# Mutating a nanobody against the putative repressor SmtB

The surface covered by this nanobody lay where short loops, strands and neighbouring helices meet on the putative transcriptional repressor SmtB from Negativicutes. It offered a mixture of charged side chains, hydrophobic groups and exposed backbone.

Target sequence: MALETQAPKLSQEYIQPLADVFKVLGDPTRLRILRLLMNGEVCVRCISEELGMGQSAVSHQLRILRDARLVQFRREGKNVQYSLADAHVFTLLNVGLEHVAE

Starting nanobody: QVQLVESGGGLVQAGGSLRLSCAASGFTFERFWSAWFRRAPGKEREFVAAISSSGGTTYYTDSVKGRFTISRDHAKNTVSLQMNSLRPEDTAVYYCARVLFSGGGYSESNIVYWGQGTRVTVSA

This is the structural model for those sequences.
Amino acid sequence: MALETQAPKLSQEYIQPLADVFKVLGDPTRLRILRLLMNGEVCVRCISEELGMGQSAVSHQLRILRDARLVQFRREGKNVQYSLADAHVFTLLNVGLEHVAE
Amino acid sequence: QVQLVESGGGLVQAGGSLRLSCAASGFTFERFWSAWFRRAPGKEREFVAAISSSGGTTYYTDSVKGRFTISRDHAKNTVSLQMNSLRPEDTAVYYCARVLFSGGGYSESNIVYWGQGTRVTVSA
Repeated sequence: MALETQAPKLSQEYIQPLADVFKVLGDPTRLRILRLLMNGEVCVRCISEELGMGQSAVSHQLRILRDARLVQFRREGKNVQYSLADAHVFTLLNVGLEHVAE
Repeated sequence: QVQLVESGGGLVQAGGSLRLSCAASGFTFERFWSAWFRRAPGKEREFVAAISSSGGTTYYTDSVKGRFTISRDHAKNTVSLQMNSLRPEDTAVYYCARVLFSGGGYSESNIVYWGQGTRVTVSA
């Protein structure tokens, strides 16, 4: 049996940050926001409209996601556009969706 | 399933022009930035051009500014790269990509979809 795999840096220092990321992802409201962002950048008002949430509630969730480094934003005039933080986040979400959809 | 398919590559003389096209399928709604990258033989893939989801903002690597133009057709869900005044050093496989943010298009860490590539050969 070959020892072909090396665990990516799953040392003690990364276990808690990894668990924290999954705790943030384990929320249906945040997942609905993230699923919308899997289709590209979306403004806060647009997220609010798409999900039927108040803008303050959306902003609160986006701050949690941003603090967890799951989303990023840029300013475009008066509007703020949100997207997934990087392709790793996209891949993680996509694999999860594929798994549950069979 | 999302697929990006490039077309328009081929053999062209130096000084000539080609227009690359990138068609997307499998999107019901998408607001990604779009980009072109290229890989010359023996070299790393490099950023060429990017265009915002709305089409209002573009970026180009220095070596192609003034010669290449990226554009977007929302109705056809296509992105194009018009390449003029081609030089032998533009010879490469050109890849279409969808990106999360591409203010400069330099980081592959923001690429969520890649096309399979189309070959461009510019002869002297």

Every structure and outcome here reflects a computed picture of the interface, and nothing was measured in a laboratory. Residues are numbered sequentially along each chain, not by an antibody scheme. Each candidate was made from the best design so far, called the template, and compared with it. All mutations were in the binder's three binding loops, CDR1 to CDR3.

1. The first candidate carried F29->K in CDR1. The starting design had no reliable placement on the target, so F29 had no contacts to assign. The mutant looked like an improvement in predicted binding and became the template. K29 made a backbone hydrogen bond to target N39. Such a bond does not explain a preference for lysine, but a flexible polar side chain may have suited this loop better than an aromatic ring.

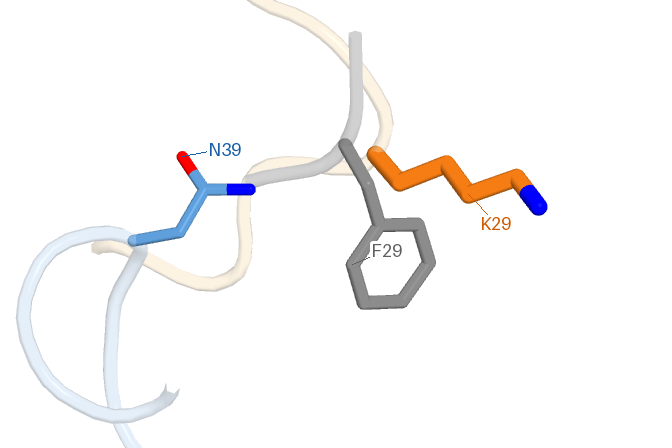
F29->K beside target N39, with the old side chain in gray, the new one in orange and the target's residues in blue. The close-ups each come from a single predicted structure, whose polar contacts are dashed; only those that persist from model to model count as bonds in the text.

2. This candidate paired R31->K in CDR1 with S102->A in CDR3. R31 hydrogen-bonded to the backbone of target L36 and E41, paired its own backbone with that of N39 and E41, and lay against the stretch from N39 to V42. Binder S102 only grazed target Q72. With both mutations in place, the binder was predicted to bind worse, and the template stayed. No dependable pose emerged, possibly because lysine cannot reproduce arginine's spread of hydrogen bonds, though either mutation could have contributed.

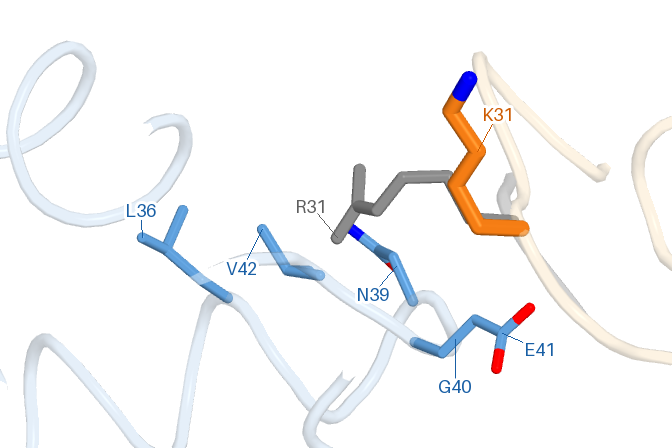
R31->K with target L36, N39, G40, E41 and V42.

3. Next came R31->G with Y113->K in CDR3. R31 held the target loop around E41, while binder Y113 rested on target F90. Predicted binding deteriorated sharply against the template, and the candidate could not be placed with confidence. Glycine removed the arginine side chain and lysine replaced an aromatic contact, so two separate footholds were probably weakened.

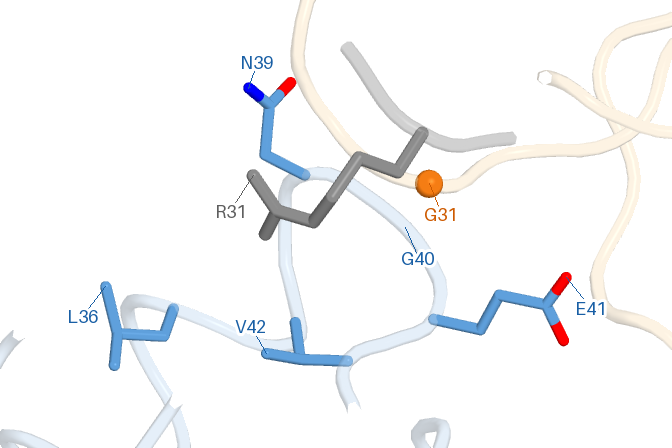
R31->G overlaid on the template's pose, near target L36 and N39 to V42.

4. E30->V in CDR1 and S102->F changed two peripheral residues, which had brushed target N39 and Q72 respectively. Bearing these mutations, the binder was expected to bind far less strongly. Its position became uncertain, which the faint original contacts did not explain. One possibility is that phenylalanine was too bulky to sit beside the target's strands.

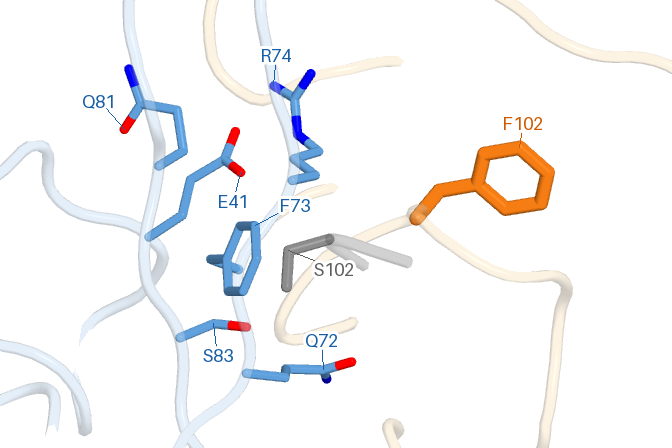
S102->F overlaid on the template's pose, near target E41, Q72, R74 and S83.

5. E30->A was combined with L100->F in CDR3. E30 skimmed target N39, and binder L100 nestled against target L84 and D86. Modelled binding worsened. A30 stayed peripheral, while F100 kept leucine's partners and also reached target A87 and F90. Binder S54 gained a hydrogen bond to target E76, but binder Y113 lost its contact with target F90. The larger ring may have displaced the tyrosine, a reminder that extra contacts at one position need not improve the whole interface.

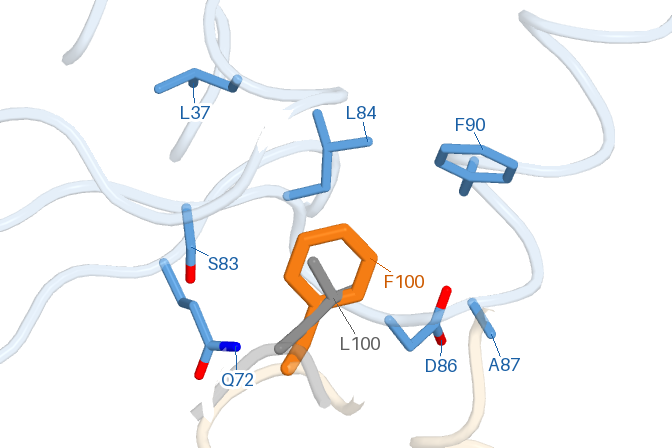
L100->F among target L84, D86, A87 and F90.

6. R31->K was tried alone, at the residue bonded to the backbone of target L36 and E41. In the prediction, the target was engaged less well than by the template, and no trustworthy pose remained. Because both side chains are positive, charge alone appeared insufficient. Arginine's flat guanidinium group, which can donate hydrogen bonds in several directions, probably mattered.

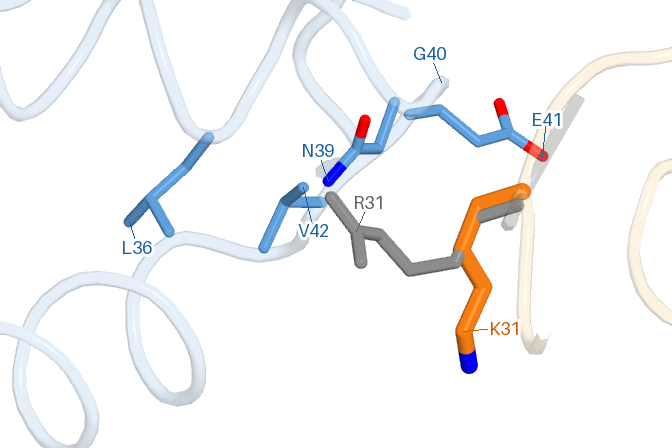
R31->K beside target L36 and the stretch from N39 to V42.

7. F32->T in CDR1 replaced a ring that lay across target M38, N39 and G40. The mutant looked like a large step backward in predicted binding and had no well-defined placement. Small, polar threonine presumably could not cover this turn of the target as a broad aromatic face did.

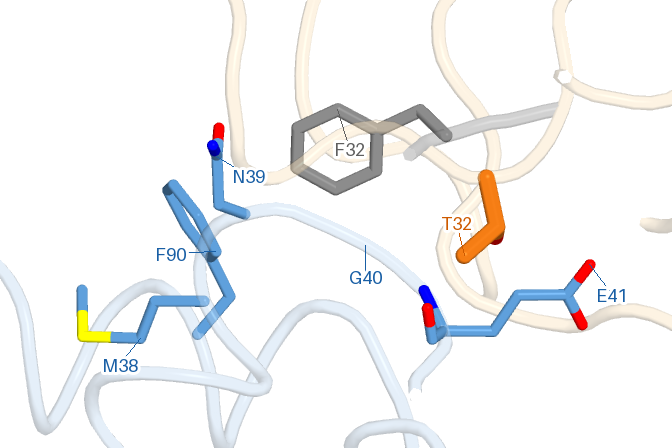
F32->T overlaid on the template's pose, near target M38, N39, G40 and F90.

8. K29->Y accompanied R31->K. K29 had its backbone hydrogen bond to target N39, and binder R31 had its network around target E41. With the pair in place, the binder was computed to bind much worse, without a settled pose. The drop exceeded that for R31->K alone, again suggesting that an aromatic residue suited binder position 29 poorly.

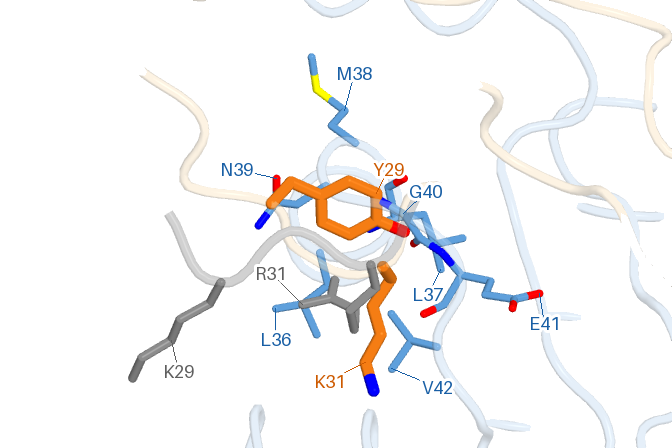
R31->K and K29->Y overlaid on the template's pose, along target L36 to V42.

9. F101->P and N110->M both altered CDR3. F101 had only glancing contact with target E41 and R74, as did binder N110 with target Q72, A85 and D86. Predicted binding improved greatly, and this candidate became the template. P101 made a backbone hydrogen bond to target Q72 and pressed against R74 and S83, while binder M110 settled onto target D86. Proline may have fixed the loop in a useful shape and methionine may have added reach, but their contributions were not separated.

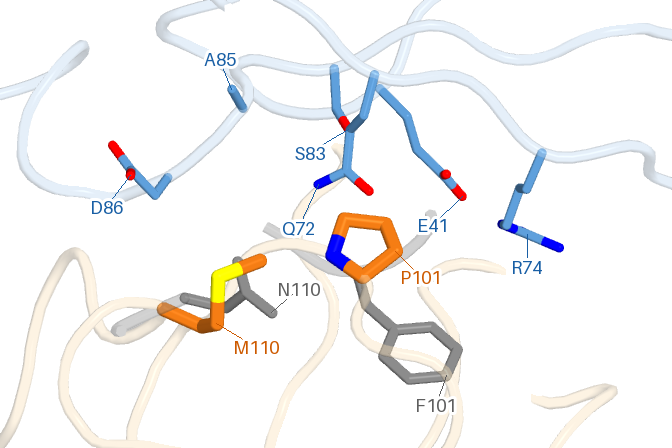
F101->P and N110->M with target Q72, R74, S83 and D86.

10. E30->D and, in CDR3, I111->V each shortened a side chain by one carbon. The old residues lightly touched target N39 and A87 respectively. Bearing both mutations, the binder was predicted to bind more strongly and became the template. The new residues remained marginal, but binder K29 now leaned on target N39, and binder R31 packed against target V42 and formed a salt bridge with E50. The benefit therefore seemed indirect, perhaps arising from a small shift of the loops.

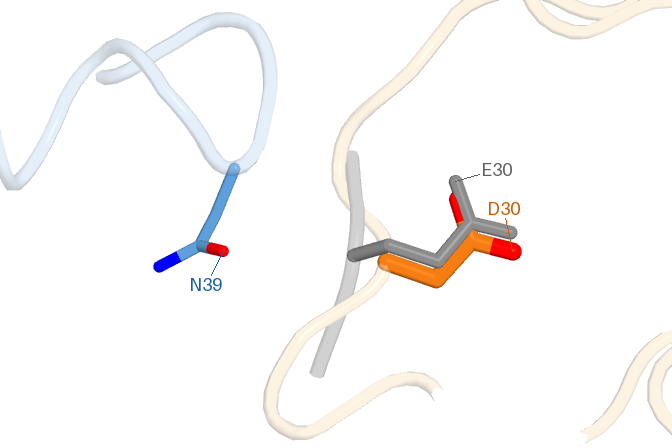
E30->D next to target N39.

11. R31->K was paired with M110->L. R31 now linked the target's G40 to V42 loop with its E50, and binder M110 lay on target D86. Computed binding worsened greatly. K31 kept the backbone pairing and the contact with target G40, but lost the salt bridge and the packing against E41 and V42. Binder L110 merely grazed target Q72, A85 and A87. Elsewhere, binder Y113 gained contact with target F90, and binder S54 lost a hydrogen bond to target E76. Both replacements probably lacked the necessary reach.

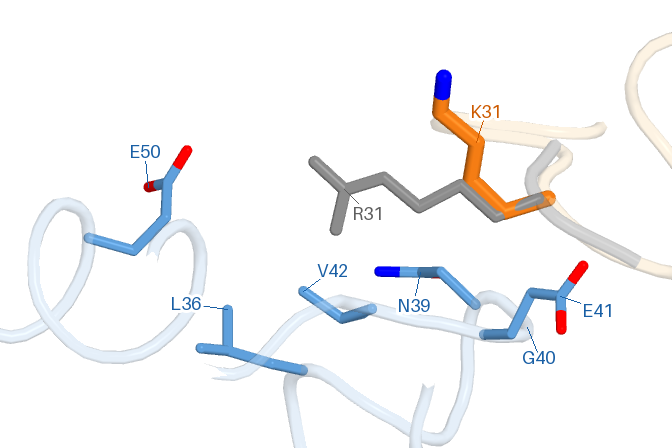
R31->K with target G40, E41, V42 and E50.

12. W33->H in CDR1 came with S53->Y in CDR2. Both old residues hydrogen-bonded to target E41, and the tryptophan also lay against target R74. As modelled, the target was engaged less well than by the template. H33 packed against and hydrogen-bonded to target R74, but binder Y53 scarcely met target E41. Binder F32, P101 and V112 gained packing, while the contacts gained in candidate 10 disappeared. Losing both hydrogen bonds to the glutamate, along with the salt bridge, likely outweighed the additions.

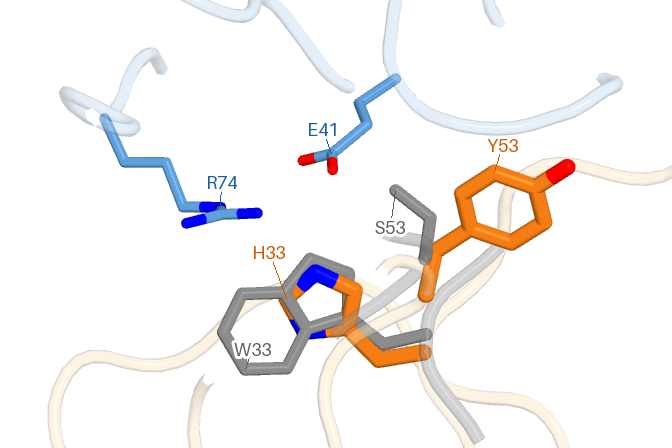
W33->H and S53->Y facing target E41 and R74.

13. In this candidate, D30->Y joined L100->K. D30 sat at the fringe of target N39, whereas binder L100 fitted against target L84 and D86. The mutant looked like a major setback for predicted binding, and its placement was unreliable. Putting a charge against the target's leucine may have cost more than the nearby aspartate could repay, although the tyrosine could also have interfered.

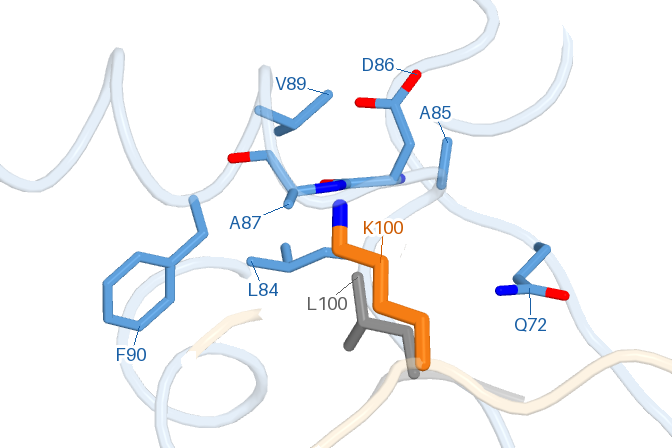
L100->K overlaid on the template's pose, near target L84, D86 and F90.

14. W33->Y was combined with P101->N. W33 engaged target E41 and R74, while binder P101 bonded to target Q72 and rested on S83. With these in place, the binder was expected to bind far worse. Y33 touched target E41 but hydrogen-bonded to E76 instead. Binder N101 kept the backbone bond and leaned on target R74. Binder V112 and Y113 gained packing, yet S53 and S54 lost their hydrogen bonds to target E41 and E76. A disturbed polar network, a looser CDR3, or both could account for the result.

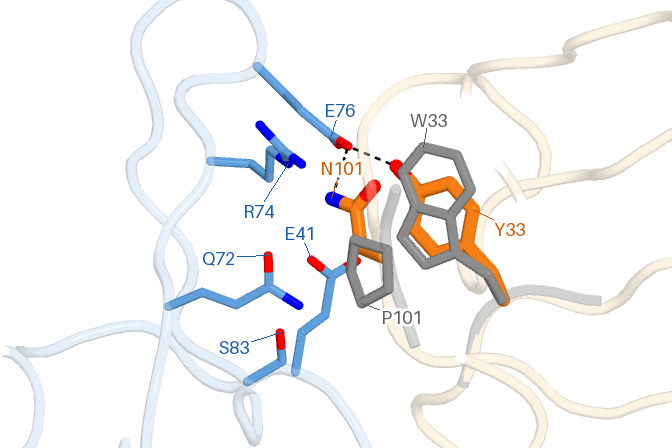
P101->N and W33->Y with target E41, Q72, R74, E76 and S83.

15. R31->Y and, in CDR2, S52->Y introduced two rings. R31 held the target's E41 loop and E50, while binder S52 just reached target R74. Predicted binding fell steeply relative to the template, leaving no credible pose. Tyrosine could not supply arginine's salt bridge, and the second ring may have crowded the interface.

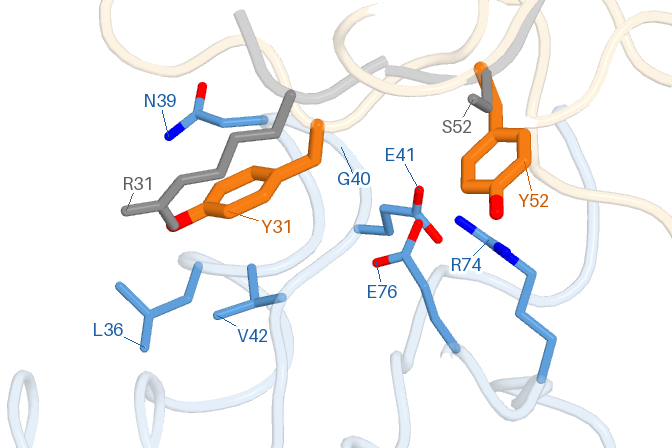
R31->Y and S52->Y overlaid on the template's pose, near target N39, E41, R74 and E76.

16. K29->Y was tested with L100->P. K29 lay against target N39, and binder L100 against target L84 and D86. Carrying both, the binder was predicted to bind much less strongly and could not be positioned reliably. Proline may have bent CDR3 while removing leucine's packing, and an aromatic residue at binder position 29 was again a possible liability.

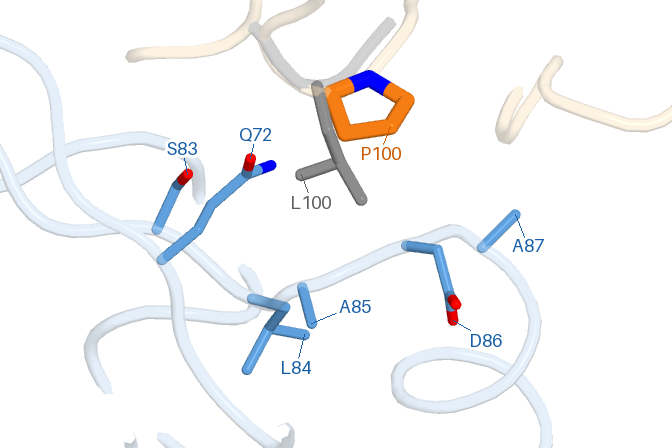
L100->P beside target Q72, L84 and D86.

The best design overall was candidate 10, which carried F29->K, E30->D, F101->P, N110->M and I111->V. Its interface was modelled with confidence, and its predicted binding was far better than that of the starting nanobody.

Final nanobody: QVQLVESGGGLVQAGGSLRLSCAASGFTKDRFWSAWFRRAPGKEREFVAAISSSGGTTYYTDSVKGRFTISRDHAKNTVSLQMNSLRPEDTAVYYCARVLPSGGGYSESMVVYWGQGTRVTVSA

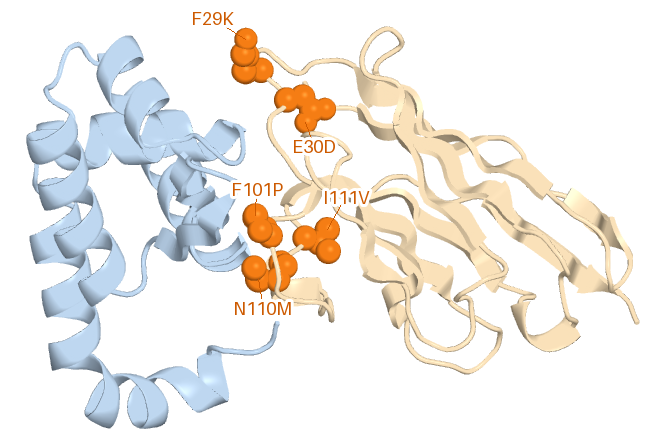
The final complex, with the target in pale blue, the binder in pale orange and the side chains that differ from the start as orange spheres.

For this target, the predictions favored a CDR1 that gripped the stretch from N39 to V42. That meant arginine at binder position 31, pairing with the target's backbone and reaching its E50, and a broad ring at binder position 32 over target N39 and G40. Lysine was preferred at binder position 29. Alongside these, the best design kept hydrogen-bond donors facing the target's glutamates: binder W33 and S53 toward E41, and binder S54 toward E76.

In CDR3, the predictions favored nonpolar side chains of the proper shape: leucine at 100 against target L84 and D86, proline at 101 by target Q72 and S83, and methionine at 110 on target D86. Binder S109 paired its backbone with target A87, and binder V112 covered target F90, though neither position was varied.

The clearest changes to avoid were replacing binder R31, even with lysine, and shrinking F32 to threonine. With less certainty, because the mutations came in pairs, the predictions also disfavored rings at binder positions 29, 52, 53 and 102, an aromatic, charged or proline residue at 100, and new packing gained at the cost of the hydrogen bonds to target E41.